Side-chain changes in an antibody Fv against a DUF2442 domain protein

The binder, an antibody Fv, covered a surface of loops, helices and strands on a DUF2442 domain-containing protein from Bacillota. This surface offered an aromatic side chain, accessible backbone groups and charges of both signs. All structures and binding effects were model predictions, and experiments might show otherwise.

Target sequence: MEGRPITKVEPMENGMLQVTFDTGNFVTVDMKPRFTGFRFGALQHSDIWNSADTDGSFVHWYKSGCPAPVAELAYDEIMKMTLGKSY

Starting design: VH: EVKLQESGPGLVAPSQSLSITCTVSGFSLTSYNVNWVRQPPGKGLEWLGMIRYNDWEYYNSALKSRLSISKDNSKSQVFLKMNSLQTDDTARYYCARDTEYEKVPFMDYWGQGTSVTVSS VL: DIELTQSPASLAVSLGQRATISCRASKSLVEDDHNLLFWYQQKPGQPPKLLIYLASNRASGVPDRFWGSGSGTDFTLNIHPVEEEDAATYYCQHFLEAPITFGAGTKLEIK

Heavy- and light-chain residues carry the prefixes H: and L:, and target residues have none. Numbering is sequential along each chain. Each candidate was made from, and compared with, the best design so far, called the parent.

In the starting design, H:W47, H:M50, H:Y58, L:F95, L:A98 and L:I100 surrounded F38. H:W56 lay against A42, H45 and I48, and L:E97 against T36. Salt bridges joined H:K103 to E77 and L:D32 to R34.

The first candidate combined H:N54A and H:Y58F in CDR-H2. H:N54 had hydrogen-bonded to the V70 backbone, while H:Y58 had rested on F38 and hydrogen-bonded to the backbone of F38 and G41. The binder bearing both changes was predicted to bind better than the starting design, and it became the parent. Both new side chains gave up those bonds, with H:A54 packing on V70 and H:F58 staying on F38. H:R52 gained contact with R39 and a bond to the V70 backbone, the H:D55 backbone bonded to K63, and H:K103 no longer sat near the like charge of R39. The loop probably fitted better, although neither change could yet be credited alone.

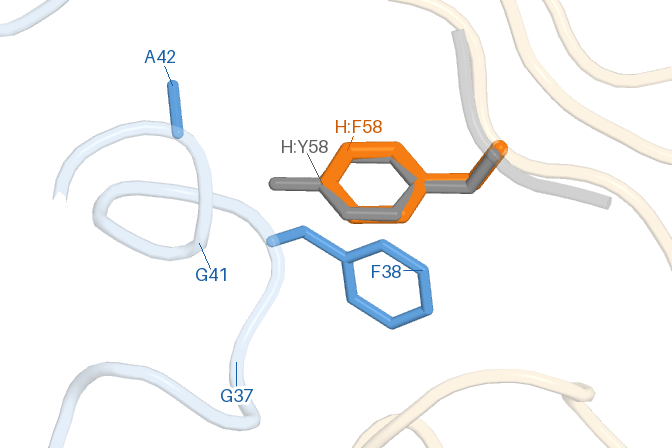
H:Y58F beside target G37, F38, G41 and A42, with the old side chain in gray, the new one in orange and target residues in blue. Dashes in these pictures mark polar contacts in a single prediction; the discussion ignores those that don't recur across predictions.

H:A54N restored asparagine where alanine had packed on V70. The predicted effect was much weaker binding. Asparagine regained its bond to the V70 backbone, but H:R52 lost its hold on F38 and R39, H:D55 lost K63, and H:K103 again approached R39. The larger, polar side chain apparently cost its neighbors more than its own bond was worth.

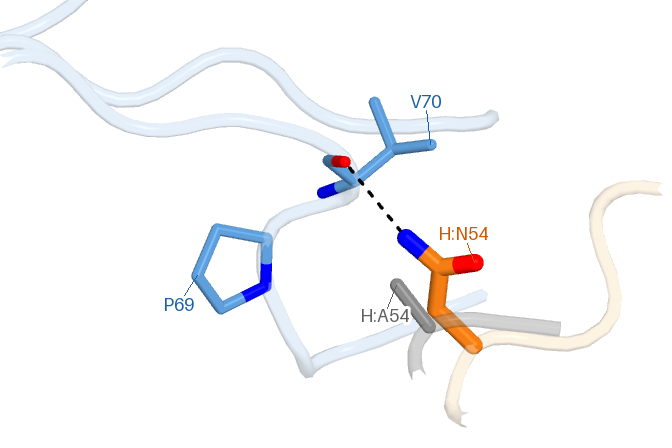
H:A54N beside target P69 and V70.

H:R52E was next paired with H:D55V. The arginine had bonded to the backbone of F38 and V70 and lain against R39, and the H:D55 backbone had bonded to K63. On assessment, this binder was predicted to underperform the parent by a wide margin. It had no reliable modelled position on the target. Glutamate cannot donate hydrogen bonds to backbone carbonyls as arginine can, a plausible cause, but valine may also have disturbed the loop.

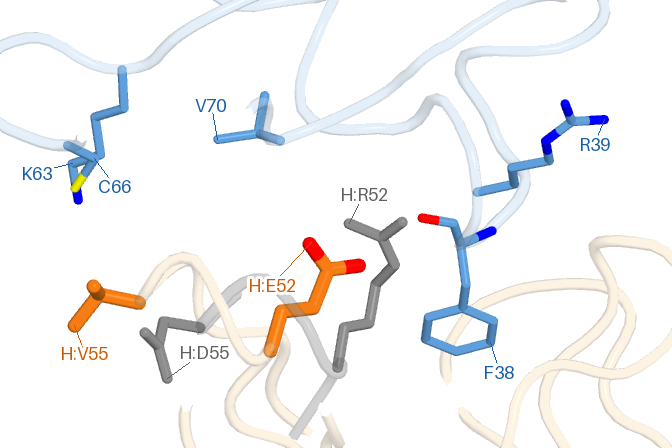
H:R52E and H:D55V near target F38, R39, K63, C66 and V70.

H:F58Y returned a hydroxyl to the ring that packed on F38. The resulting binder was expected to hold the target better than the parent, and it became the new parent. Tyrosine kept the packing and recovered the bonds to the F38 and G41 backbone, while the H:A54 backbone gained a bond to K63. The hydroxyl seemed to anchor the ring against the target's main chain. Only H:N54A now separated the parent from the start.

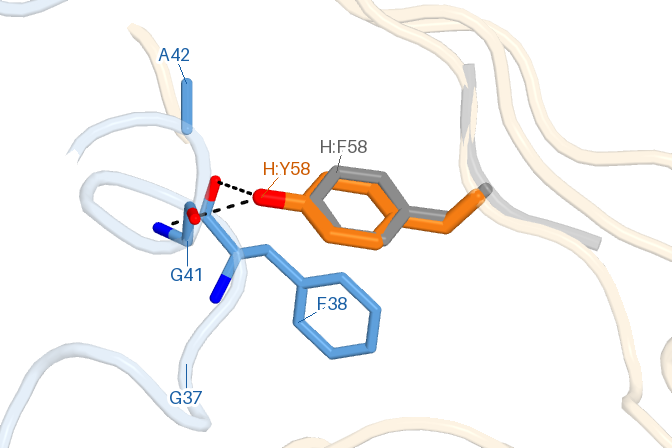
H:F58Y beside target G37, F38, G41 and A42.

Another candidate carried H:E100L in CDR-H3 and L:D33S in CDR-L1. The glutamate had packed on R39, and the aspartate had hydrogen-bonded to S86. The likely effect, as modelled, was a large loss of binding strength. Neither replacement kept a steady contact, and the bonds from H:R52 to V70 and H:A54 to K63 disappeared. Removing an acidic neighbor of R39 may have mattered, but the pairing left the cause open.

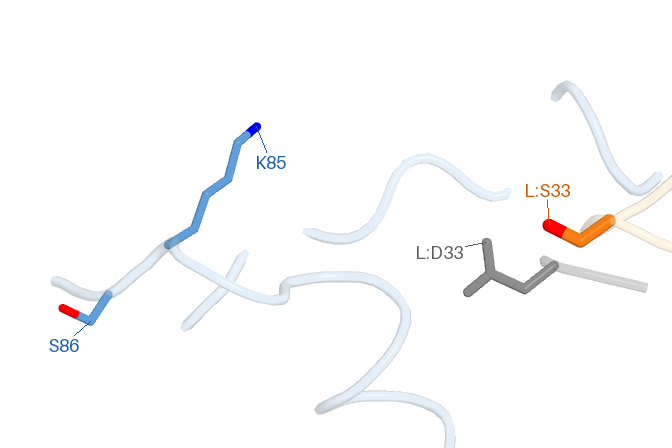
L:D33S near target K85 and S86.

L:E31Q neutralized a CDR-L1 residue that only grazed R34. This binder was predicted to perform about like the parent, which was retained. Glutamine formed a hydrogen bond to the P33 backbone without evident benefit. Such a peripheral bond may be worth little more than the bonds to water that it replaces.

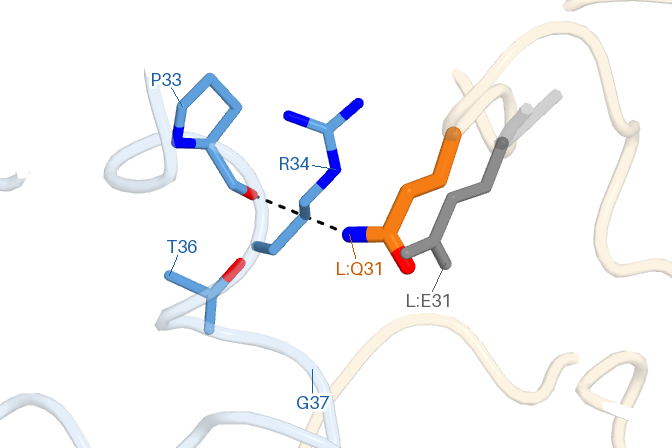
L:E31Q near target P33, R34, T36 and G37.

L:D33A removed the carboxylate that bonded to S86. The binder bearing it was predicted to bind about as well as the parent, and the change was not kept. Alanine made no lasting contact, so the S86 bond appeared dispensable. This pointed toward H:E100L as the costlier half of the earlier pair, although serine at L:33 was never tested alone.

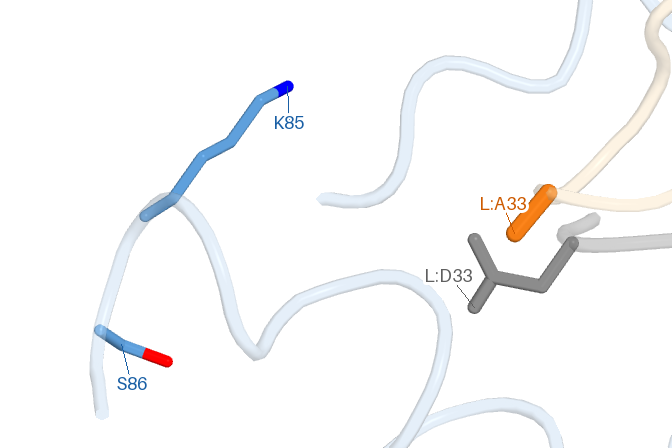
L:D33A near target K85 and S86.

H:Y58L was combined with H:K103Y. The tyrosine had packed on F38 and bonded to the F38 and G41 backbone, while the CDR-H3 lysine formed salt bridges with D76 and E77. Predicted binding became much weaker. No dependable pose emerged. The pair removed both an aromatic anchor and a charge matched to the acidic helix, and either loss could have contributed.

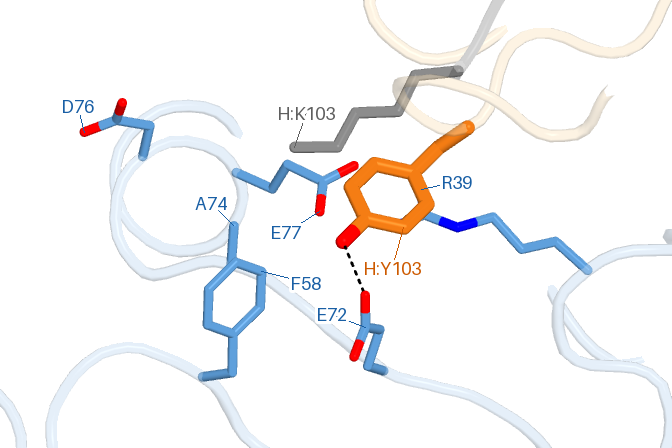
H:K103Y among target R39, F58, E72, A74, D76 and E77.

L:E31Y and L:A98L enlarged a residue that brushed R34 and a CDR-L3 residue that packed on F38. In the computed comparison, this binder fell far short of the parent. It could not be placed on the target with confidence. Leucine may have crowded the already enclosed F38, but an effect of the bulky tyrosine could not be excluded.

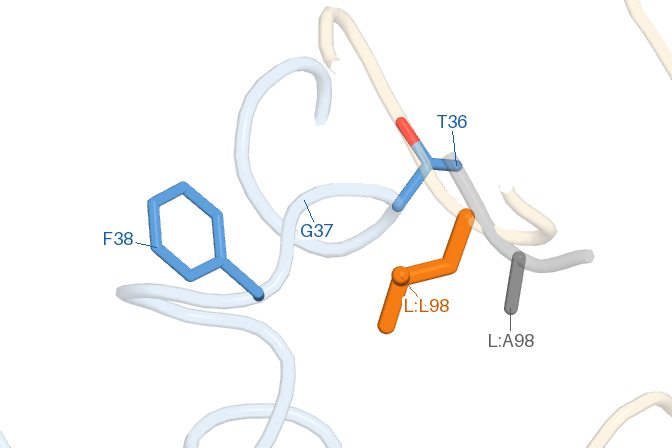
L:A98L beside target T36, G37 and F38.

H:R52L replaced the arginine that lay against R39 and bonded to the F38 and V70 backbone. The binder carrying it was predicted to bind far less well than the parent. Leucine made only marginal contact with V70, H:A54 lost its bond to K63, and H:E100 left R39. A new salt bridge from L:D33 to K80 did not compensate. Arginine's reach and hydrogen-bond donors probably held this part of the interface together.

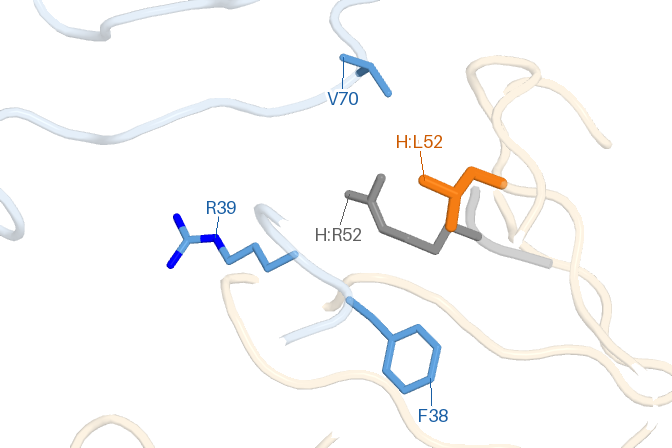
H:R52L near target F38, R39 and V70.

H:R52L was then tried with H:P105Y, pairing the same arginine substitution with a change to a CDR-H3 proline that had no steady target contact. The expected result was weaker binding than the parent's. Leucine again only skimmed V70, and H:A54, H:W56 and H:E100 lost contacts with K63 or R39. H:Y58 gained contacts with G41 and A42, and H:K103 with R39. The deficit was smaller than with H:R52L alone, but any help from H:Y105 was presumably indirect, since it did not engage the target.

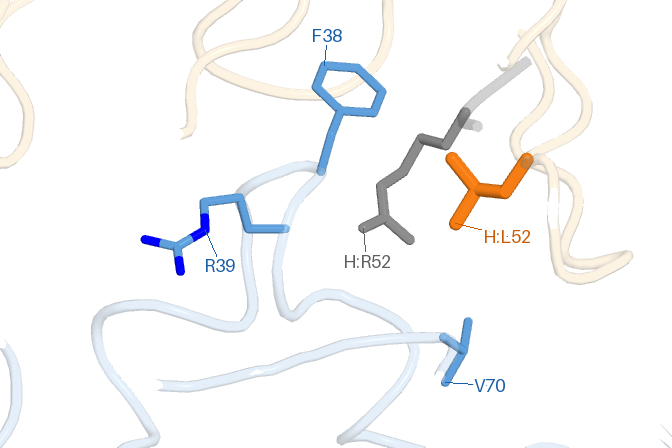
H:R52L, from the candidate also carrying H:P105Y, near target F38, R39 and V70.

L:D32Y replaced the CDR-L1 aspartate that formed a salt bridge with R34. When assessed, the binder was predicted to perform much like the parent, which stayed in place. Tyrosine packed on M81 instead. Either this packing offset the lost charge pair or neither contact contributed much.

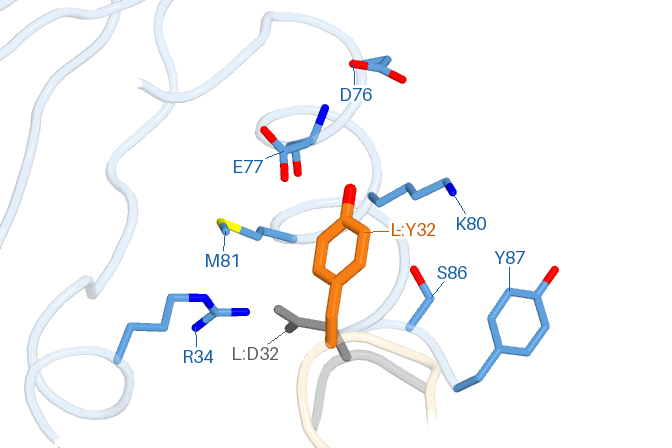
L:D32Y among target R34, D76, E77, K80, M81, S86 and Y87.

H:Y53F and L:D32G altered a CDR-H2 tyrosine that lightly touched V70 and the aspartate paired with R34. The binder bearing them was predicted to hold the target much more weakly than the parent. Its pose shifted, with H:F53 packing on C66 and V70 and L:G32 just reaching Y87. The light chain gained contacts with F38, R39 and K80, but H:R52 lost its bond to F38, H:A54 left V70, and H:D55 lost K63. The new contacts seemed a poor exchange for the CDR-H2 network, though which change drove the shift was unclear.

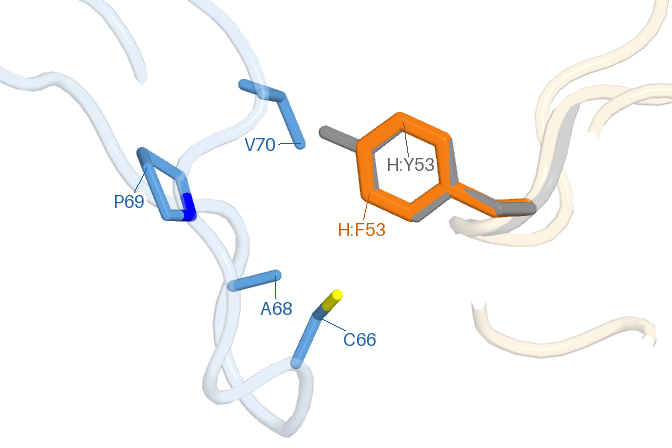
H:Y53F near target C66, A68, P69 and V70, with the old binder laid onto the new pose.

H:R52S put a short polar side chain in place of the arginine spanning F38, R39 and V70. The modelled effect was a sharp weakening of binding. Serine made no steady contact. H:Y53 picked up bonds to the P69 and V70 backbone, but H:Y58 lost its bond to G41 and H:E100 left R39. Polarity alone did not appear sufficient, probably because serine lacks arginine's length and charge.

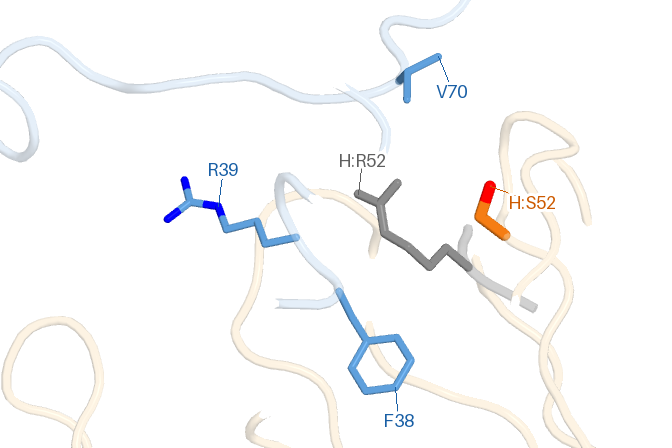
H:R52S near target F38, R39 and V70.

H:Y58L and L:D33Q replaced the tyrosine bound to F38 and G41 and the aspartate bonded to S86. This binder was predicted to underperform the parent severely. As with the earlier H:Y58L candidate, no reliable pose was found. Because L:33 had tolerated alanine, loss of the tyrosine was the likelier cause, although glutamine was not tested separately.

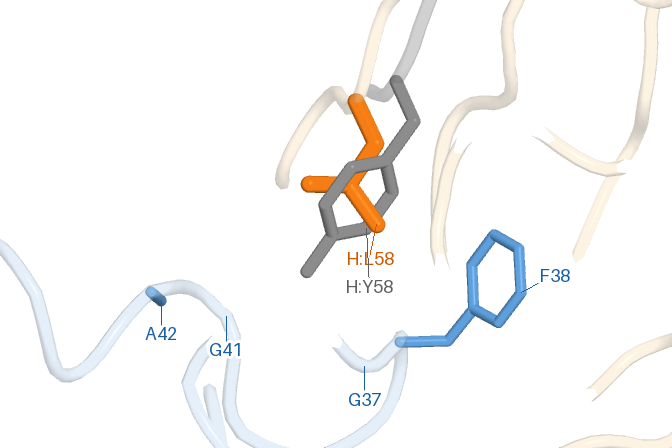
H:Y58L beside target G37, F38, G41 and A42.

H:Y58I was paired with L:D32N, changing that same tyrosine and the acidic partner of R34. Predicted binding was far poorer than the parent's. Isoleucine still packed on F38 but could not make the backbone bonds, asparagine had no stable contact, and H:A54 lost its bond to K63. Hydrophobic contact alone seemed inadequate at H:58, though the lost salt bridge may have added to the decline.

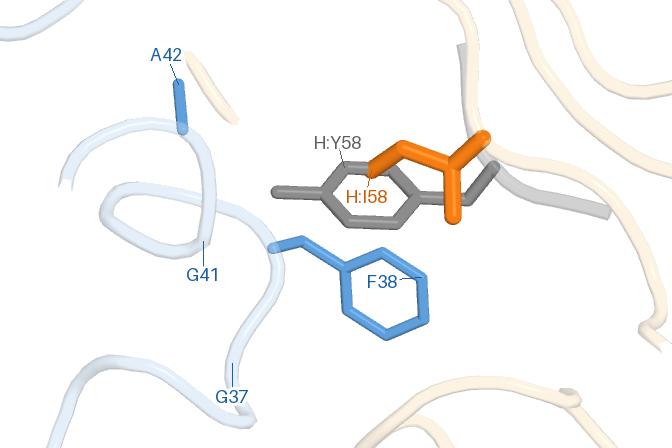
H:Y58I beside target G37, F38, G41 and A42.

H:Y53D introduced a charge where tyrosine had made slight contact with V70. The likely effect, by prediction, was weaker binding. Aspartate did not engage the target, and the contacts from H:A54 to K63 and H:E100 to R39 were lost. The tyrosine's own contact hardly explained this, so it may have supported the loop's shape.

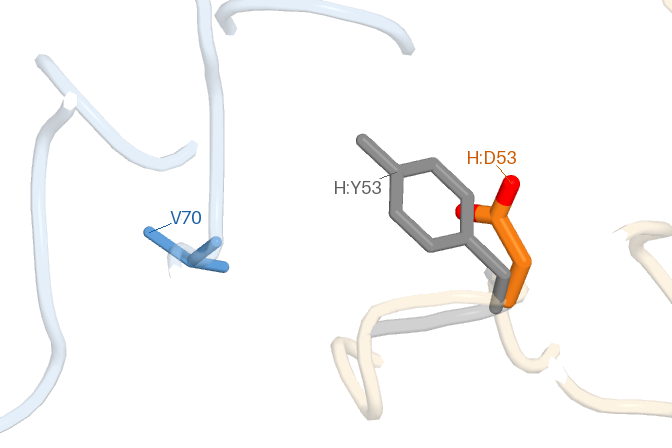
H:Y53D near target V70.

H:A54N and H:K103Y replaced the alanine that packed on V70 and bonded to K63 through its backbone, and the lysine paired with D76 and E77. On assessment, the binder was predicted to underperform the parent. Asparagine bonded to the V70 backbone, while H:R52 lost its bonds to F38 and V70 and H:D55 lost K63. H:Y103 packed on R39 and E77 without salt bridges. The CDR-H2 losses resembled those seen earlier with H:A54N, suggesting the same cause, but the cost of replacing lysine was not isolated.

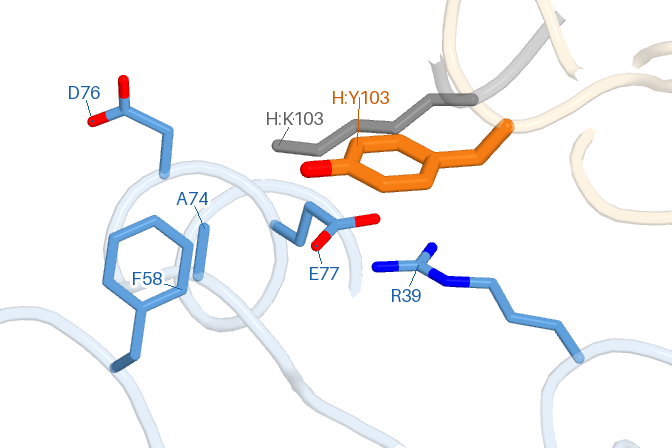
H:K103Y among target R39, F58, A74, D76 and E77.

The best design overall was the one obtained with H:F58Y, which differed from the start only by H:N54A. It had a confidently modelled interface and was predicted to bind far better than the starting design.

Final design: VH: EVKLQESGPGLVAPSQSLSITCTVSGFSLTSYNVNWVRQPPGKGLEWLGMIRYADWEYYNSALKSRLSISKDNSKSQVFLKMNSLQTDDTARYYCARDTEYEKVPFMDYWGQGTSVTVSS VL: DIELTQSPASLAVSLGQRATISCRASKSLVEDDHNLLFWYQQKPGQPPKLLIYLASNRASGVPDRFWGSGSGTDFTLNIHPVEEEDAATYYCQHFLEAPITFGAGTKLEIK

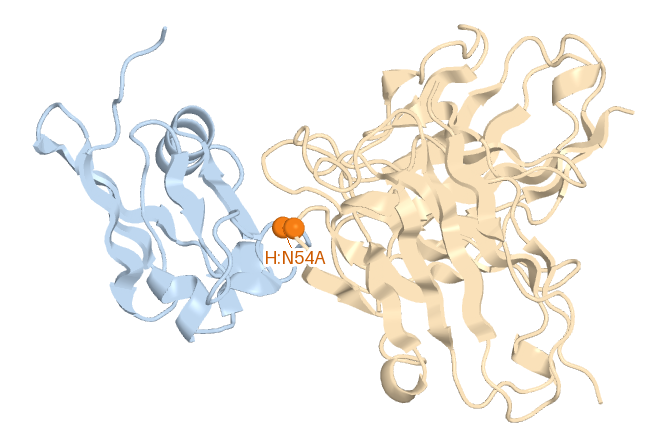
The whole final complex, with the target in pale blue, the binder in pale orange and the side chain that differs from the start as orange spheres.

The predictions favored a binder that enclosed F38 and hydrogen-bonded to the backbone of F38, G41 and V70. They preferred arginine at H:52 for its reach and donors, tyrosine at H:58 for its ring and hydroxyl, and a small alanine at H:54, which seemed to let CDR-H2 settle against V70 and K63. H:W56 and the hydrophobic residues around F38 completed the core, though of these only L:A98 was varied. Paired changes gave more tentative support for keeping H:E100 beside R39, H:K103 opposite D76 and E77, and a small residue at L:98. Positions L:31 to L:33 each tolerated a single change without predicted gain. The predictions argued against asparagine at H:54, aspartate at H:53, leucine or serine at H:52 and, less directly, aliphatic residues at H:58. New hydrogen bonds did not improve predicted binding when they came at the expense of the network around H:R52.